# A nanobody interface on Sm D3

The starting design was a 126-residue nanobody seated across a helix and a strand of small nuclear ribonucleoprotein Sm D3 from Tremellomycetes. All structures and binding outcomes here were computed, not measured.

Target: MANLGVPVKLLHESLGHVITVELKTGEMYRGKLMEAEDSLNIALREITVTARDGRVSQLEQVYIRGSMIRFIIVPDLLANAPM

Starting design: QVQLQESGGGLVQAGGSLRLSCAASGNISSFLAVGWYRQAPGKERELVASIYRNGSTDYADSVKGRFTISRDNAKNTVYLQMNSLKPEDTAVYYCAAARRGMIPVGGELLPSYEYWGQGTQVTVSS

The two are predicted to dock like this:
């Protein structure tokens, strides 16, 4: 009910879109954002995981605690829109 | 790839006004956020104001009520209207932009400002 802060609301605009999340452990998770909670916990699907050493693996789904997130990259939604 | 160019700085008497402009080479409406920073001599650079792609704004407490950030998407330009200027506002003002990145800090998400202009000097004399 209270405002979520402006950048958190912008994360919610990425629901259904592919995002990239870097964890504090150094892994990169790239997948479709299915859920984003006010506490920054997120659920992704169809994920490509890149480990710190560069090894790549796949996951069907993952739930990531907000406290483990170092960095989030959201899509360029407006740059991709037809004008 | 993105280039930012500030203009509108200058010398002004205390109590006066200036409007800064930040022209971008890219599509400014697609950036997650555009902000203004300032750096006074011997001090750390500080965030003054931000405008987000959904139109929301944020301000440092020291400038609330005096400064207004705005965006003109047709001109690909962000403005900082500075009113009631004080000598303490003297600094180099930098335009900065965050394309897609956010950093969690203290349970909040903040834009990751990665593109920077070269700065414009604002000097407020008593």
């Amino acid at each position: 009910m209270a405002n979520l802060g402006v950048p958190v609301k912008l994360l919610h605009e990425s629901l259904g879109h592919v995002i990239t999340v870097e964890l504090k452990t150094g892994e990169m998770y790239r997948g479709k954002l299915m859920e984003a909670e006010d506490s920054l916990n997120i659920a992704l699907r169809e994920i490509t995981v890149t480990a710190r050493d560069g090894r790549v693996s796949q996951l069907e789904q993952v739930y990531i605690r907000g406290s483990m997130i170092r960095f989030i990259i959201v899509p360029d939604l407006l740059a991709n829109a037809p004008m | 790839q993105v280039q930012l160019q500030e203009s509108g700085g200058g010398l002004v008497q205390a109590g006066g006004s200036l409007r800064l402009s930040c022209a971008a080479s890219g599509n400014i409406s697609s950036f997650l956020a555009v902000g203004w920073y300032r750096q006074a001599p011997g001090k750390e650079r500080e965030l003054v104001a931000s405008i987000y792609r959904n139109g929301s704004t944020d301000y440092a407490d020291s400038v609330k009520g005096r400064f207004t950030i705005s965006r003109d998407n047709a001109k690909n330009t962000v403005y900082l209207q500075m009113n009631s200027l004080k000598p303490e506002d003297t600094a180099v003002y930098y335009c900065a932009a965050a394309r897609r990145g956010m950093i969690p800090v203290g349970g909040e998400l903040l834009p990751s400002y990665e593109y920077w202009g070269q700065g414009t000097q604002v000097t407020v004399s008593s």

Numbering is sequential along each chain and follows no antibody scheme. The binder's CDR3 ran beside the target strand, with R100 and M102 making backbone hydrogen bonds to target V74 and I72. Binder L109 lay against a hydrophobic patch formed by target P7, L11, L40 and I72. In CDR2, Y52 covered V6, P7 and L10 of the target helix. Salt bridges joined binder R53 to target E13 and binder R99 to target D76. This design was the first reference.

## CDR3 along the target strand

The first design swapped R to K at position 100 and P to D at position 104. Relative to the reference, the pair was predicted to strongly disfavor complex formation. Binder R100 had lain along target I73 through D76, and P104 against target I69 and R70. The variant could not be placed reliably. A carboxylate beside nonpolar target I69 may have been costly, but neither swap was tested alone.

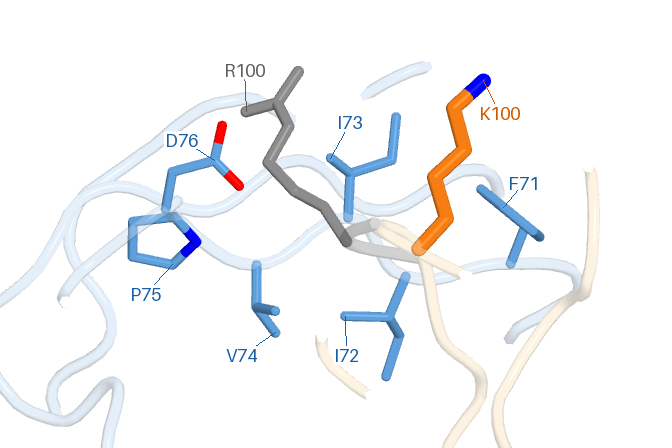
R to K at position 100, overlaid on the reference pose near target I73 through D76, with the old side chain gray, the new one orange and target residues blue. Here and below, any dashes link polar atoms that lie close in one sampled model; some don't hold up in repeat predictions, and the text doesn't count them.

When G to S at position 101 and L to A at position 110 were introduced, predicted binding declined sharply. Binder G101 had only grazed target F71 and I72, and L110 had grazed target P7. No dependable pose emerged, and such faint contacts did not explain so large a loss.

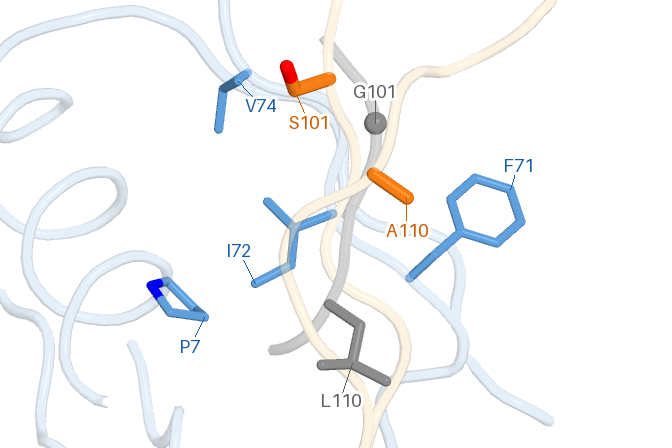
G to S at position 101 and L to A at position 110, with target P7, F71, I72 and V74.

## The target helix and its neighboring surfaces

With S to N at position 30 and N to G at position 54, the binder's modelled hold was essentially unchanged. Binder N30 settled against target L78, which serine had only brushed, while G54 gave up the contact with target L10. Binder P104 also reached target L40. The gains and the loss may have cancelled, or each may have mattered little.

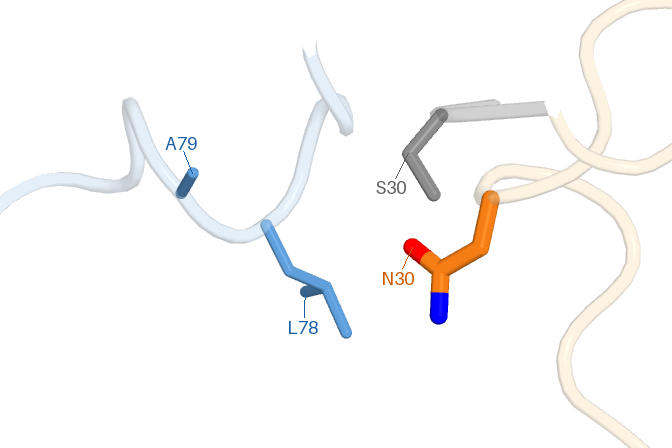
S to N at position 30, beside target L78 and A79.

As long as it carried L to V at position 109, the binder was expected to fall far short of the reference. Leucine had spanned target P7, L11, L40 and I72, whereas the valine design had no convincing placement. Valine is shorter and branches nearer the backbone, so it probably could not fill the same patch.

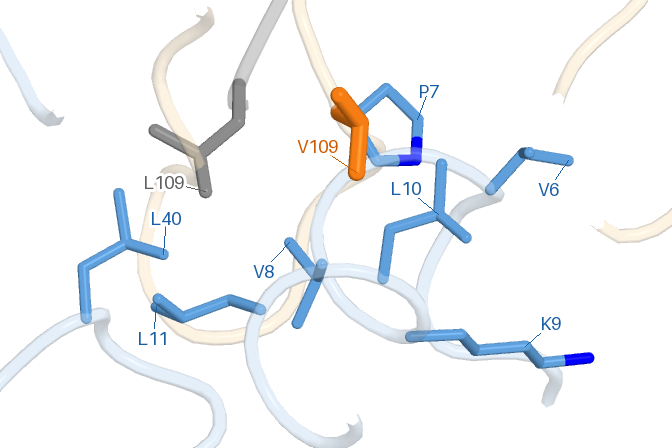
L to V at position 109, overlaid on the reference pose near target P7, V8, L11 and L40.

The design with Y to S at position 52 and R to G at position 53 showed reduced predicted binding. The aromatic cover over target V6, P7 and L10 shrank to a glancing touch on V6. Glycine lost the arginine's salt bridge to target E13 and its hydrogen bond to the target P75 backbone. The binder shifted, and new contacts with target L4, V6 and V8 apparently did not compensate.

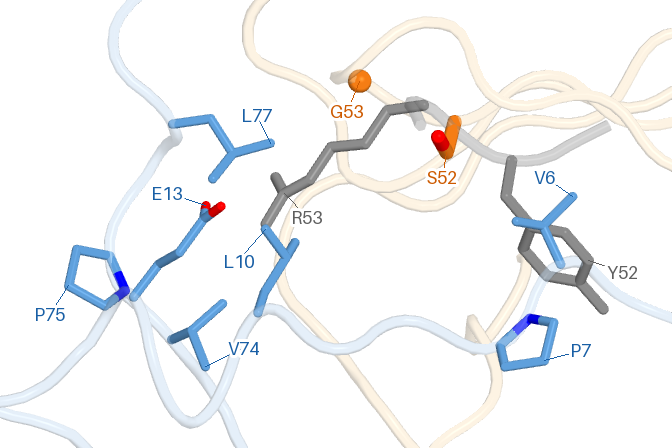
Y to S at position 52 and R to G at position 53, with target V6, P7, L10, E13 and P75.

After R to H at position 99 and M to F at position 102, computed affinity was on a par with the reference. H99 lost the salt bridge to target D76. F102 kept the backbone bond to target I72 and lay against target P7, L10 and V74 instead of L11. Binder L32 and L109 both shed contacts, suggesting that packing had been redistributed without net benefit.

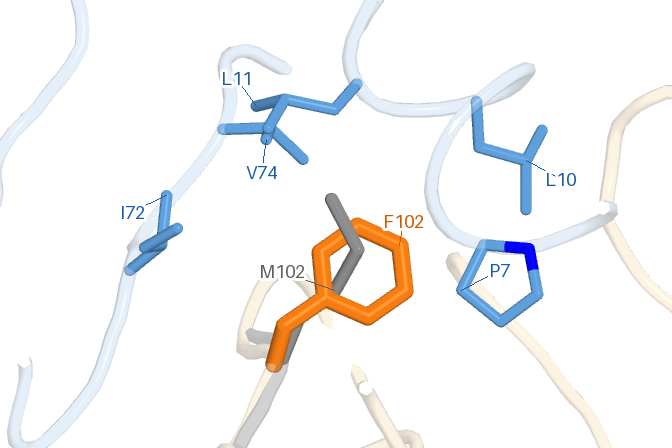
M to F at position 102, among target P7, L10, L11, I72 and V74.

Relative to the reference, L to Y at position 109 was predicted to strongly disfavor the complex. Leucine's fit around target L11 and L40 gave way to an uncertain pose. With both the smaller valine and the larger, more polar tyrosine faring badly, this patch seemed to require a closely matched aliphatic shape.

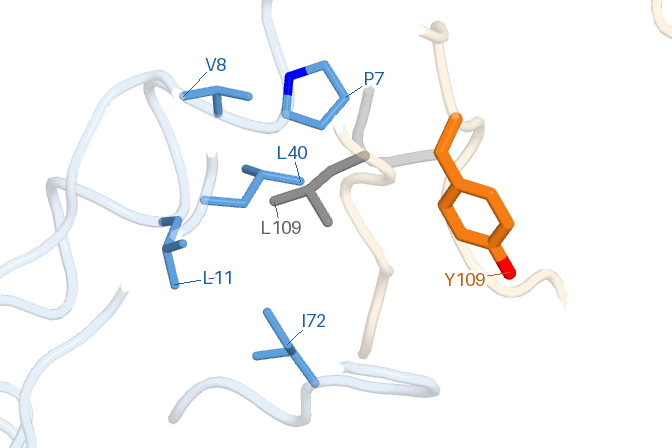
L to Y at position 109, overlaid on the reference pose near target P7, L11, L40 and I72.

## Around target L78 and F71

When S to W at position 29 and S to D at position 112 were introduced, predicted binding held steady. Despite its bulk, W29 only skimmed target L78, as serine had. D112 lost steady contact with target F71, so the small serine had probably contributed little there.

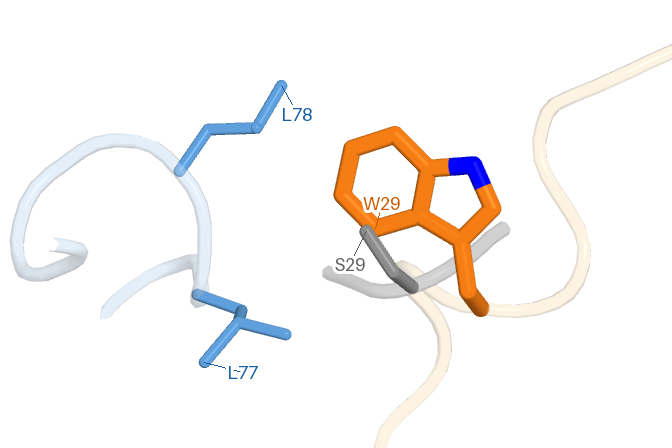
S to W at position 29, near target L77 and L78.

With S to R at position 30 and S to F at position 112, the binder's modelled hold was stronger. R30 made fuller contact with target L78, and F112 set an aromatic ring against target F71. Binder R53 gained target A79, while R100 lost target P75 and I103 lost target F71. Both larger side chains plausibly buried more nonpolar surface, though their shares were not separated. This design became the reference.

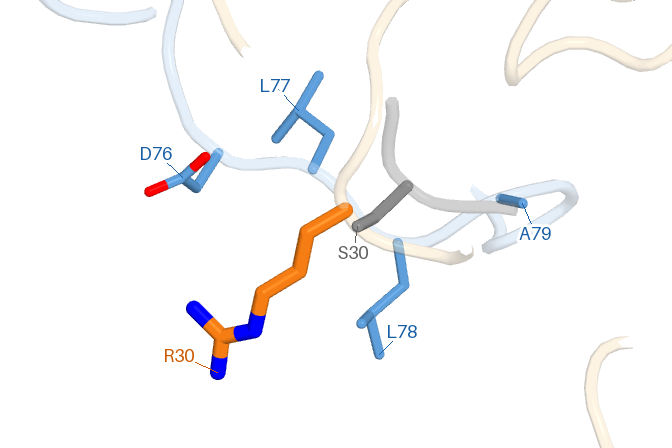
S to R at position 30, beside target D76 through A79.

## CDR2 and CDR3 across helix and strand

As long as M to Y at position 102 and L to R at position 110 were included, the binder was expected to underperform the reference. Binder M102 had by now been touching target L10, L11 and V74. Tyrosine kept only target V74 and the backbone bond to I72. Position 110 had no lasting contact before or after. A hydroxyl may have suited this nonpolar site poorly, although an indirect effect of the arginine remained possible.

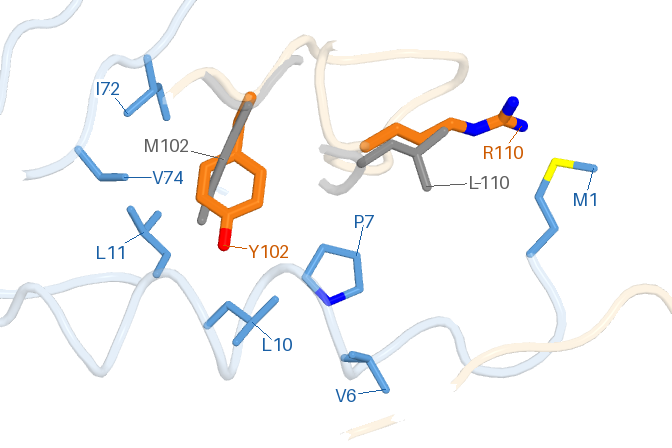
M to Y at position 102 and L to R at position 110, with target P7, L10, L11, I72 and V74.

The design with D to E at position 58 and R to L at position 99 showed unchanged predicted binding. The longer E58 reached target V6, L99 lost the salt bridge to target D76, and binder R30 came against that aspartate. This was the second design to lose the bridge without a net penalty, suggesting that it was dispensable or easily offset.

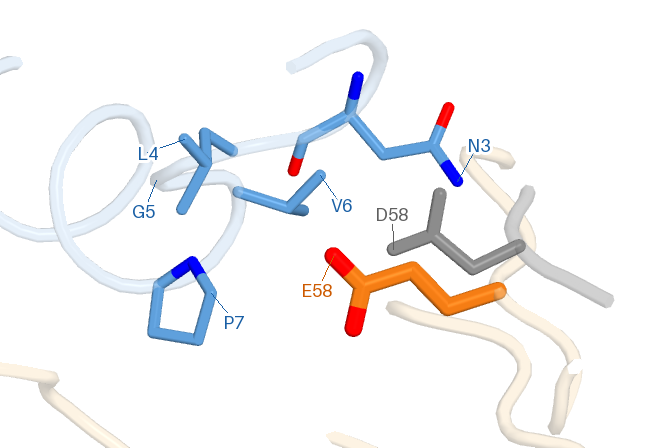
D to E at position 58, near target N3 through P7.

After S to M at position 56 and P to I at position 104, the binder showed a gain in computed affinity. M56 reached target V6 and K9, where the reference's serine had no stable contact. I104 kept target I69, added target L40 and formed a backbone hydrogen bond with target R70. Proline lacks an amide hydrogen, so replacing it plausibly let the strand pairing extend. Either swap could have driven the gain, and both entered the new reference.

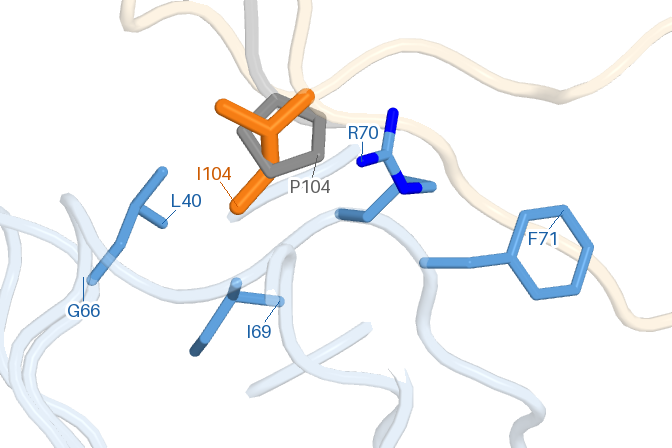
P to I at position 104, with target L40, I69 and R70.

## CDR3 beside target F71 through D76

Relative to the reference, R to D at position 100 with M to F at position 102 seemed to leave predicted complex formation unaffected. D100 retained contact with target I73 and backbone pairing with V74, but lost target D76 and a further hydrogen bond to V74. F102 added target V74 to its contacts with P7 and L10. That extra packing may have offset the loss of arginine.

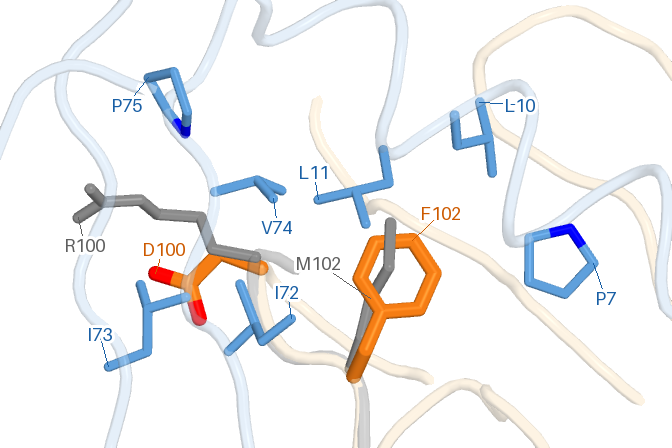
R to D at position 100 and M to F at position 102, with target P7, L10, I73 and V74.

When G to K at position 101 was introduced, predicted binding improved. Glycine had scarcely met target F71 and I72, whereas lysine rested on target F71 and I73. Alternate strand residues point the same way, so these two probably offered a nonpolar shelf for lysine's long hydrocarbon stem. The gain came despite lost polar contacts from binder S29, R30 and R53 to target A79, D76 and N80. This design became the reference.

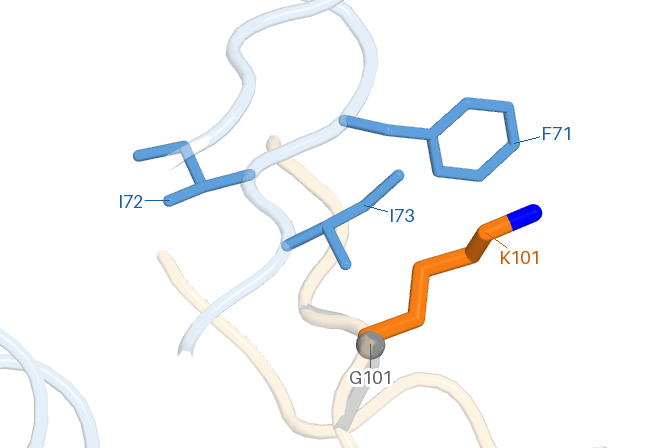
G to K at position 101, beside target F71, I72 and I73.

With R to V at position 100, the binder's modelled hold was far weaker. Arginine had contacted target I73 and D76 and hydrogen-bonded to V74, but the valine design found no trustworthy pose. Aspartate had been tolerated alongside F102, so loss of positive charge was an incomplete explanation. A nonpolar side chain branching next to the backbone may have fitted badly.

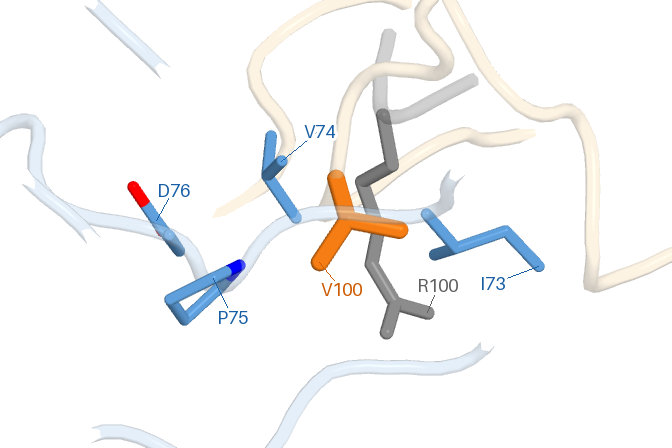
R to V at position 100, overlaid on the reference pose near target I73 through D76.

As long as it carried D to W at position 58 and K to W at position 101, the binder was expected to trail the reference by a wide margin. It adopted a different pose, with W101 against target L10 and P82 and backbone-bonded to V74, in place of lysine's contacts with target F71 and I73. W58 lost the aspartate's light touch on target V6. One or both bulky rings may have been incompatible with the earlier arrangement.

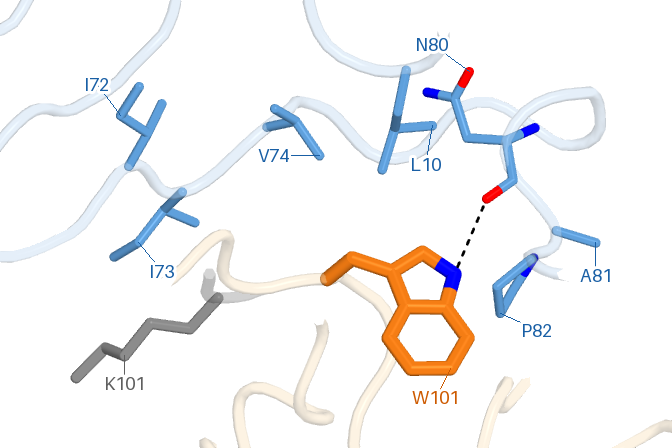
K to W at position 101, with target L10, V74 and P82.

The design with L to A at position 110 showed unchanged predicted binding. Both side chains only brushed target P7. This pointed to S101 as the likelier cause of the earlier loss when paired with A110, although the reference had changed since then.

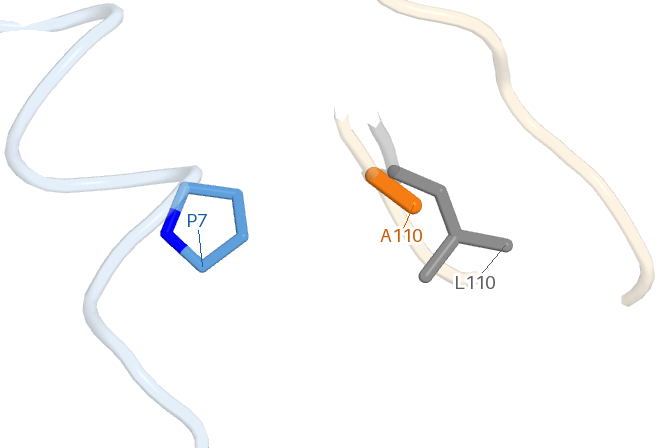
L to A at position 110, near target P7.

## The whole interface

The best design carried S to R at position 30, S to M at position 56, G to K at position 101, P to I at position 104 and S to F at position 112. Its predicted binding was far better than the start's, and its interface was modelled with confidence.

Final design: QVQLQESGGGLVQAGGSLRLSCAASGNISRFLAVGWYRQAPGKERELVASIYRNGMTDYADSVKGRFTISRDNAKNTVYLQMNSLKPEDTAVYYCAAARRKMIIVGGELLPFYEYWGQGTQVTVSS

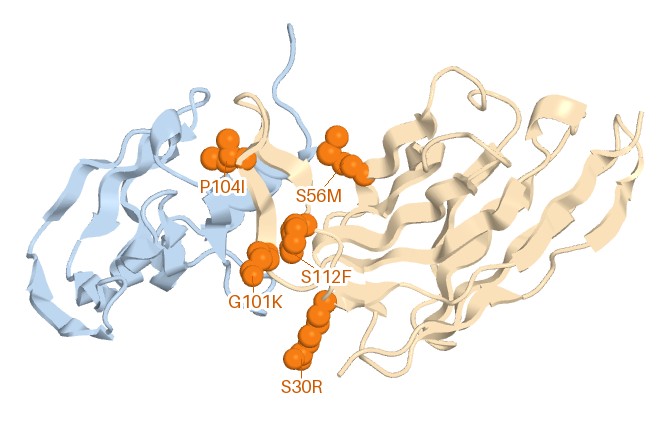
The final complex, with the target pale blue, the binder pale orange and side chains that differ from the start as orange spheres.

The predictions favored a CDR3 that paired its backbone with the target strand, through binder positions 100, 102 and 104 to target V74, I72 and R70. Around that pairing they favored nonpolar cover: leucine at 109 on target P7, L11 and L40, and lysine's stem at 101 over target F71 and I73. Arginine at 100 was worth keeping, and methionine or phenylalanine suited 102. Paired swaps supported isoleucine at 104, phenylalanine at 112, arginine at 30, and a CDR2 that kept Y52 and R53 while adding M56 against the target helix.

The clearest swaps to avoid were valine or tyrosine at binder position 109 and valine at 100. The predictions also disfavored trimming 52 and 53 together and, with less certain blame, binder K100, S101, W101, Y102 and D104. Binder positions 29, 54 and 99 appeared more forgiving, as did alanine at 110. Overall, the predictions favored backbone pairing and well-fitted hydrophobic contact over any single salt bridge.